# A helical minibinder for integration host factor subunit alpha

Our target is the alpha subunit of integration host factor, a bacterial protein that bends DNA sharply. The site we are looking at is broad and largely nonpolar, running across the target's helices and onto its neighbouring strands, with charged residues along the margins.

Here is the target: MTKADLVEKIFEKIGLSKKEAQDIIEILFDTMKQAFIEGESIKISGFGTFNVRKKMARRGRNPKTGEDLEISPRRVITFRASNQLKASMGKENA

And here is the starting design, an 85-residue minibinder with four helices: SNKPYDLPDFLVSEVIKRLKKKDPKMLKRLTVKNLREIIEENELALFYLYLREMAEKDGDEAAKEAVKELEKVHKKAGINYEEWQ

Co-folded model of the target and the binder:
Amino acid sequence: MTKADLVEKIFEKIGLSKKEAQDIIEILFDTMKQAFIEGESIKISGFGTFNVRKKMARRGRNPKTGEDLEISPRRVITFRASNQLKASMGKENA
Amino acid sequence: SNKPYDLPDFLVSEVIKRLKKKDPKMLKRLTVKNLREIIEENELALFYLYLREMAEKDGDEAAKEAVKELEKVHKKAGINYEEWQ
């Protein structure tokens, strides 16, 4: 099953066409992408919180050569399970 | 704002806002109420598919690890991801 099939399944309740449902899912994905670019956190109720952080360009050092290098900016996504989810999984720590 | 948003509240507000600009005719069929219901019923699936897209298209290592963790968590919670593929 593809992303498009899921999109159509999700929006079949409203009676959208396949193309219309695809347009909606693209807006949903762009919305989540924009929040992650701006560093906003997204909470999924009863499940957990997703954080996006940009690691800024900074100077590093190649451990093999000792040369200075710039570490490129990139996205880091972290997930933090809710206490409800942790309890349901029986985890002993955090 | 840096405070966490509930996924349905966040998505409904922004999607409606963007549709008003991009495709306002859609708002005749896609109301705040029915959009919220769809997102709430499919909250994890929507985010899981988004993370998979980040992992596959952007090659994001954190997204790849997040996808694996979500699959383990959902399996333990009795959610079967295979129905979503």

Everything we will discuss, structures and binding outcomes alike, is predicted by a model rather than measured.

At the start, the binder's first helix lies against target Ile27, Leu28 and Thr31. Its third helix reaches from target Leu6 and Ile10 to Phe36, Ile44 and Phe50, and its fourth meets target Phe47 and Met89. Each mutant makes one substitution in the best design so far, which we will call the template, and is compared with it.

## The third helix and the nonpolar core

Let's begin with Tyr50Leu, in the binder's third helix. The tyrosine rests against Phe29, Met32, Lys33 and Phe36, all on one target helix.

Predicted binding is stronger, and this mutant becomes the template. The leucine keeps target Phe29, Met32 and Lys33 but lets go of Phe36, while nearby, binder Leu46 picks up target Met32 and binder Leu49 reaches target Thr2. A smaller, wholly nonpolar side chain probably lets this stretch of helix settle more comfortably.

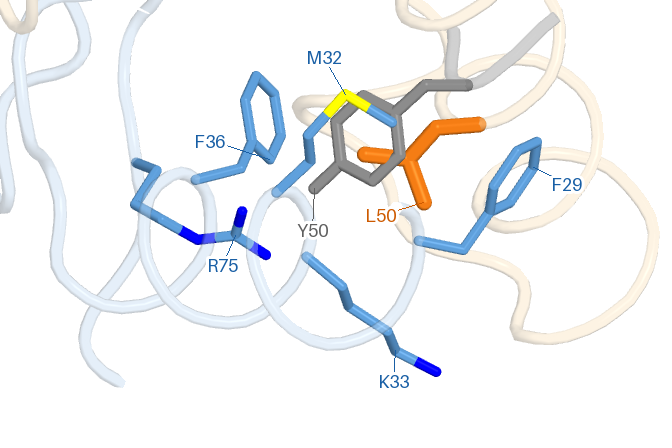
Binder Tyr50Leu, with the old side chain in gray, the new one in orange, and target Phe29, Met32, Lys33, Phe36 and Arg75 in blue. Throughout, dashed lines are the polar contacts of just the one model drawn; the description keeps to bonds found in a majority of the models.

One turn back along the binder helix comes Phe47Ile. This phenylalanine sits in a pocket between helix and strands, lined by target Phe36, Ile42, Ile44 and Phe50.

The modelled interaction gets much stronger, so we carry the isoleucine forward. It touches the same target residues, and binder Leu50 now reaches target Phe36. The contacts alone hardly explain so large a gain. One reading is that the pocket suits a nonpolar side chain but accommodates a broad, rigid ring awkwardly.

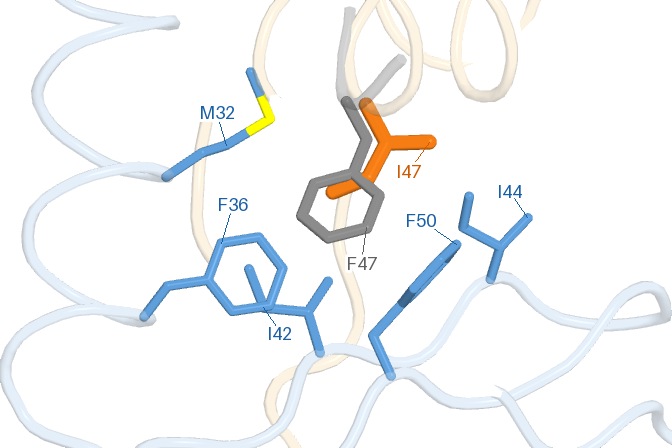
Binder Phe47Ile among target Met32, Phe36, Ile42, Ile44 and Phe50.

## Along the target's amino-terminal region

Now consider Thr31Ser, in the loop before the binder's third helix. The threonine has no consistent partner on the target.

Predicted affinity is about the same, and the template stays. The serine only grazes target Ile14, so the deleted methyl group was presumably doing little at the interface.

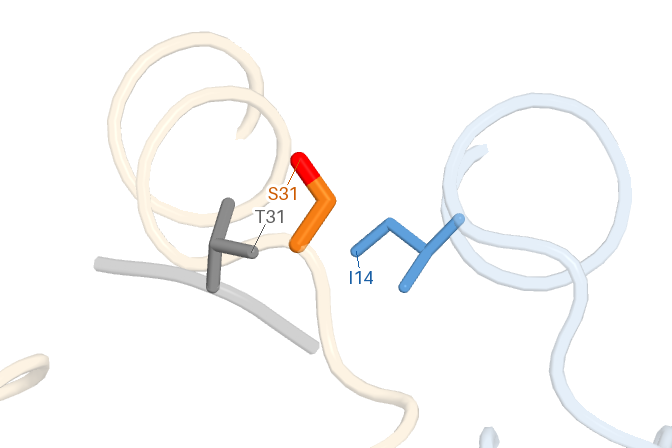
Binder Thr31Ser beside target Ile14.

Asn42Glu puts a negative charge on the binder's third helix, where the asparagine leans on target Leu6.

In silico, the mutant performs on a par with the template, so we keep the asparagine. The glutamate holds on to target Leu6 and forms a salt bridge with target Lys9, but the bridge from binder Glu41 to target Lys13 disappears. We may simply be trading one ion pair for another.

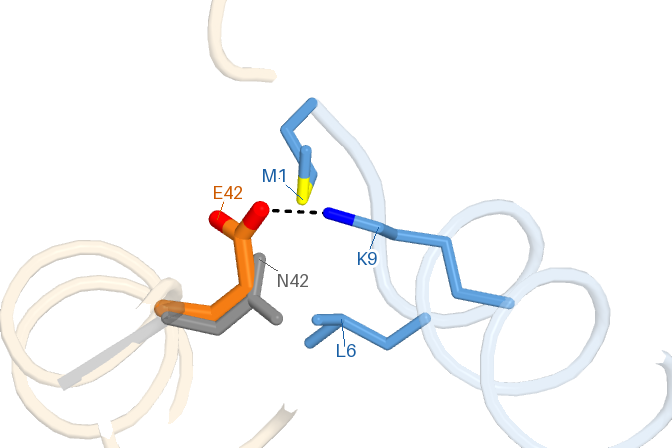
Binder Asn42Glu with target Met1, Leu6 and Lys9.

At the binder's carboxyl terminus we have Gln85Met. The glutamine's backbone makes a hydrogen bond to the backbone of target Met1.

This substitution is expected neither to help nor to hurt, and it is set aside. The methionine has no lasting contact with the target. Chain ends tend to be mobile, which may be why losing that bond costs so little.

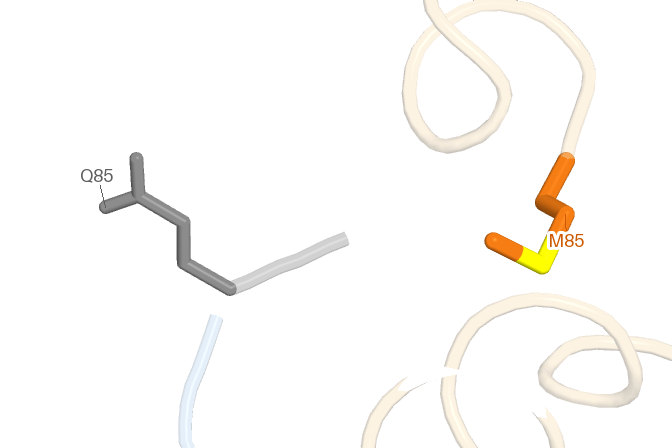
Binder Gln85Met, with the old binder overlaid on the new pose and no target residue near enough to draw.

Gln85Ile replaces the same glutamine, with its backbone bond to target Met1, by a branched nonpolar residue.

Predicted binding hardly moves, and the glutamine stays. The isoleucine just brushes target Met1. Taken together, the two replacements suggest that this terminal side chain matters little.

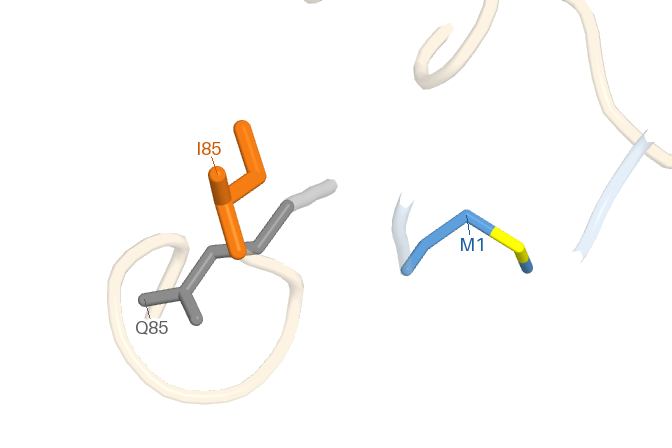
Binder Gln85Ile next to target Met1.

## The target's strands and carboxyl-terminal helix

Back in the binder's third helix, Glu43Asn shortens a side chain and removes its charge. The glutamate lies against Ile44 on a target strand.

The modelled interaction holds steady, leaving the template as it is. The asparagine lies against target Ile44 too, so that contact appears to need neither the charge nor the extra length.

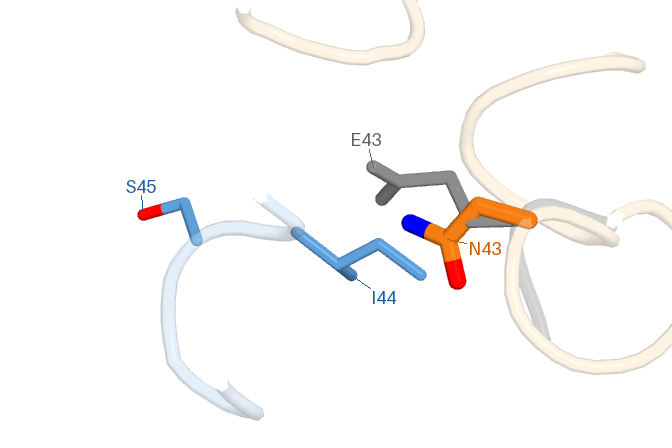
Binder Glu43Asn near target Ile44 and Ser45.

On the binder's fourth helix, Lys76Arg exchanges one positive residue for another. The lysine makes only glancing contact with target Met89.

We see no real change in predicted affinity, and we retain the lysine. The arginine does sit more fully against target Met89, and binder Leu49 gains target Leu6, but these additions are apparently too minor to register.

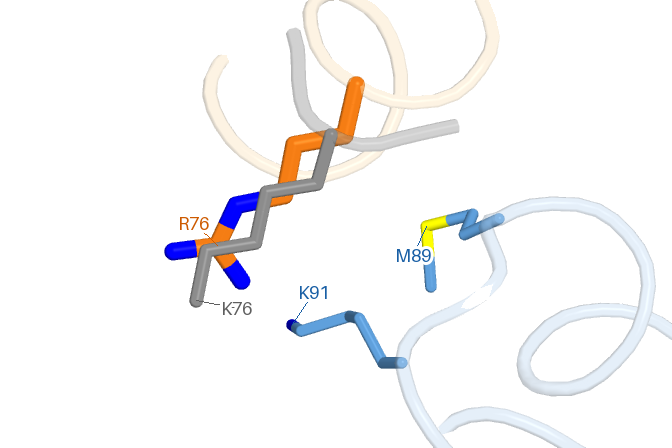
Binder Lys76Arg with target Met89 and Lys91.

What about Ile47Gln? Here an amide side chain replaces the binder isoleucine that contacts target Phe36, Ile42, Ile44 and Phe50.

Predicted binding is far weaker, so the template keeps its isoleucine. The glutamine still touches target Ile42 and Ile44 but loses both phenylalanines. Farther off, the backbone hydrogen bond between binder Tyr5 and target Ser41 goes as well. The likely problem is burial of a polar group: an amide gives up hydrogen bonds to water on entering a pocket, and nonpolar walls cannot replace them.

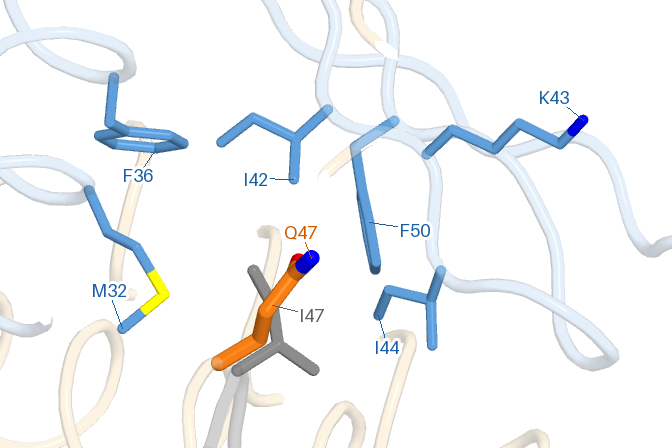
Binder Ile47Gln among target Met32, Phe36, Ile42, Lys43, Ile44 and Phe50.

## The binder's tail and first helix

Trp84Leu takes us to the binder's tail, where the tryptophan lightly touches target Met1.

The mutant ties with the template in silico and is not taken forward. The leucine finds no regular target partner. A tryptophan can anchor an interface when it is buried there, but this one seems too loosely engaged to play that part.

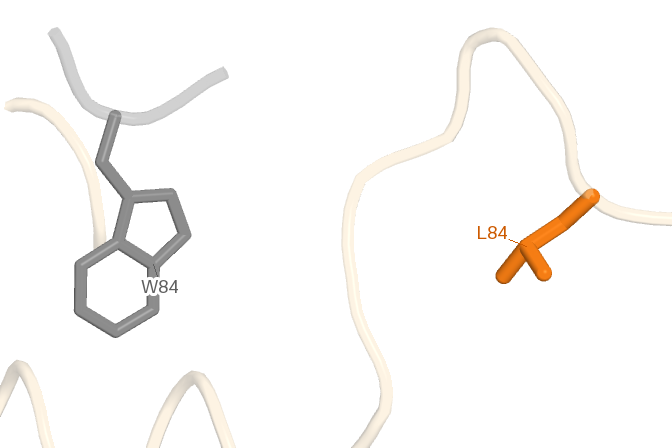
Binder Trp84Leu, with the old binder superimposed on the new pose and no target residue within drawing distance.

In the binder's first helix we come to Arg18Ile. The arginine lies along target Ile27 and forms a salt bridge with target Asp30.

Predicted affinity stays roughly level, and the arginine remains. The isoleucine preserves the contact with target Ile27 while giving up the bridge. Ion pairs near the surface compete with water, so this one may be worth little overall.

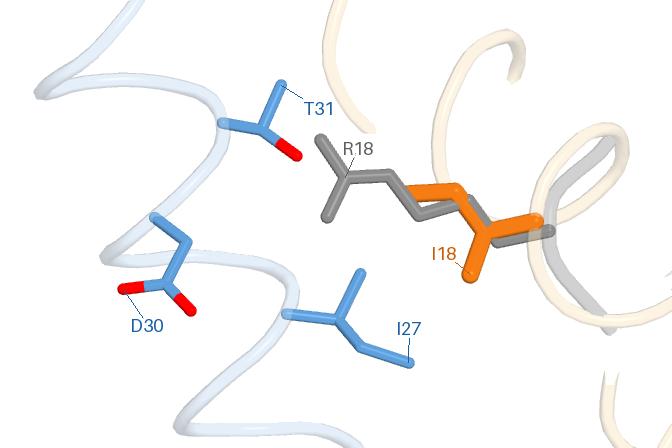
Binder Arg18Ile facing target Ile27, Asp30 and Thr31.

## Around the target's aromatic residues

His74Phe changes the ring at a position on the binder's fourth helix. In the current template, the histidine makes no sustained contact with the target.

This mutant outperforms the template in silico and takes its place. The phenylalanine settles against target Phe47, plausibly because a nonpolar ring covers that aromatic surface better than a polar imidazole does. Distant contacts shift too, including a new backbone hydrogen bond between binder Thr31 and target Ile14, so the local explanation remains an inference.

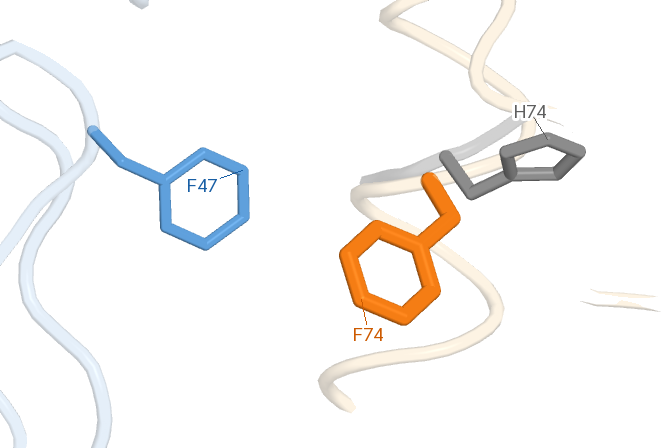
Binder His74Phe beside target Phe47.

With Ile47Met, a flexible, unbranched side chain replaces the binder isoleucine lodged among target Phe36, Ile42, Ile44 and Phe50.

The modelled interaction is about as strong as before, and we stay with isoleucine. The methionine reaches all the same pocket residues. Since isoleucine and methionine fare alike, while phenylalanine and glutamine rank far below isoleucine, the pocket seems to prefer a medium-sized nonpolar side chain, branched or not.

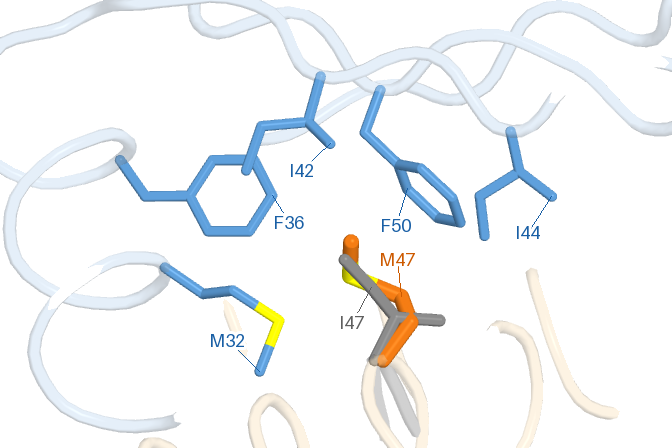
Binder Ile47Met among target Met32, Phe36, Ile42, Ile44 and Phe50.

## The flanks of the core

Asn42Asp adds a charge to the binder's third helix with almost no change of shape. In this template, the asparagine touches target Met1 and Leu6.

Predicted binding is essentially unchanged, as is our template. The aspartate keeps both contacts and pairs with target Lys9, while binder Glu41 forms bridges to target Lys9 and Lys13. Meanwhile, binder Thr31 loses its hold on target Ile14. As with glutamate here, gains and losses may cancel.

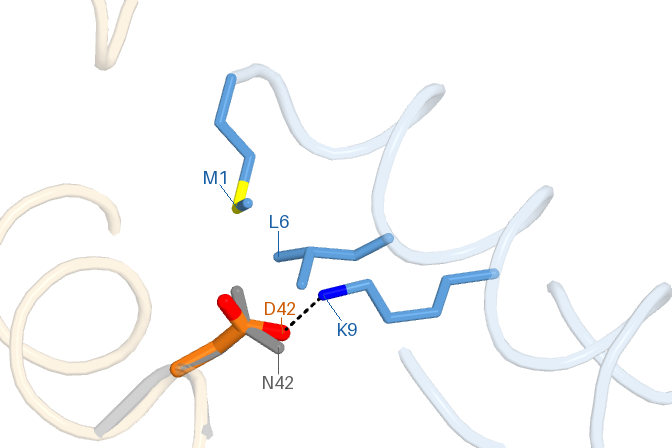
Binder Asn42Asp with target Met1, Leu6 and Lys9.

Two positions along the binder is Leu44Met, where the leucine spans target Ile44 and Phe47.

No gain or loss in binding is expected to speak of, so the leucine is retained. The methionine stays with target Phe47 but leaves target Ile44. Keeping a nonpolar side chain against that ring may be enough.

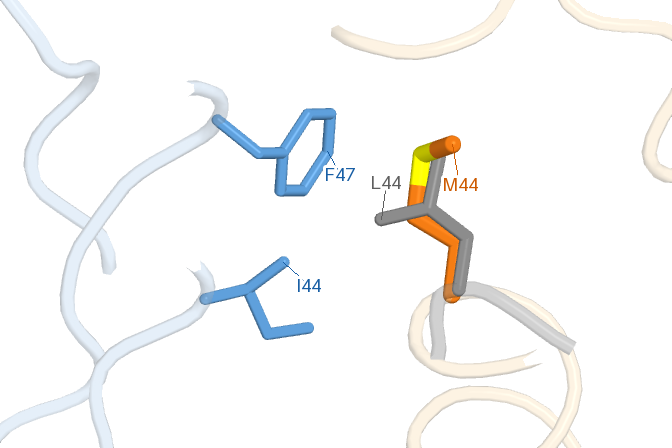
Binder Leu44Met near target Ile44 and Phe47.

Phe10Leu lies in the binder's first helix, where the phenylalanine covers target Thr31 and Ala35.

The two designs have similar predicted affinity, and the template stands. The leucine keeps target Thr31 and exchanges target Ala35 for Ile42. This patch appears to accept either nonpolar shape.

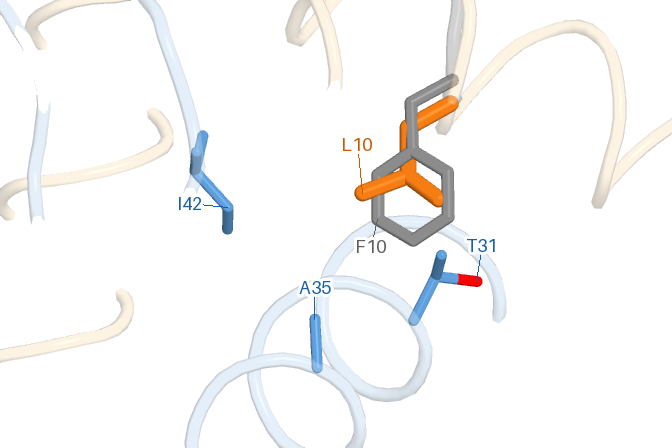
Binder Phe10Leu with target Thr31, Ala35 and Ile42.

## The interface as a whole

The best design overall carries Tyr50Leu, Phe47Ile and His74Phe. Its predicted binding is far stronger than that of the starting design, and its interface is modelled with confidence.

Here is its sequence: SNKPYDLPDFLVSEVIKRLKKKDPKMLKRLTVKNLREIIEENELALIYLLLREMAEKDGDEAAKEAVKELEKVFKKAGINYEEWQ

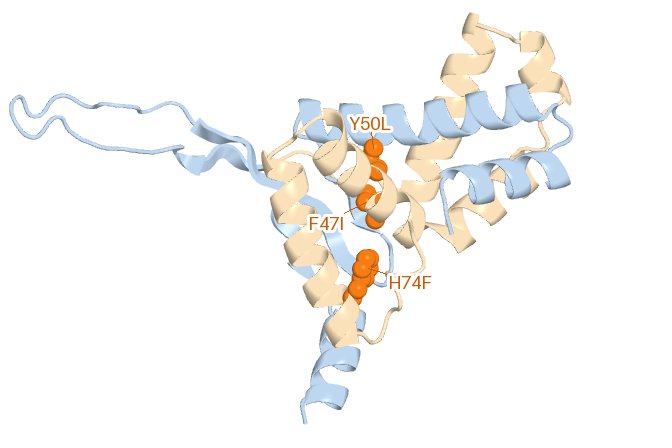
The whole final complex, with the target in pale blue, the binder in pale orange, and binder Ile47, Leu50 and Phe74 as orange spheres.

So what does this target want from a binder? Above all, the predictions favor well-fitted nonpolar side chains. Binder position 47 matters most among those tested, calling for isoleucine or methionine in the pocket formed by target Phe36, Ile42, Ile44 and Phe50. At binder position 50, leucine is preferred to tyrosine against target Phe29, Met32 and Lys33. At binder position 74, phenylalanine is preferred to histidine beside target Phe47.

Around these, the model retains backbone hydrogen bonds from binder Tyr5 and Leu7 to the target strand at Ser41 and Lys43, along with nonpolar contacts from binder Leu11, Leu46 and Leu70, although no mutant tests them. Binder positions 10 and 44 accept the alternative nonpolar residues tried.

The predictions argue against a phenylalanine ring or a polar amide at binder position 47. They also offer little reward for adding salt bridges at the rim or reworking the tail. What they favor is matching the size and shape of the target's nonpolar core first.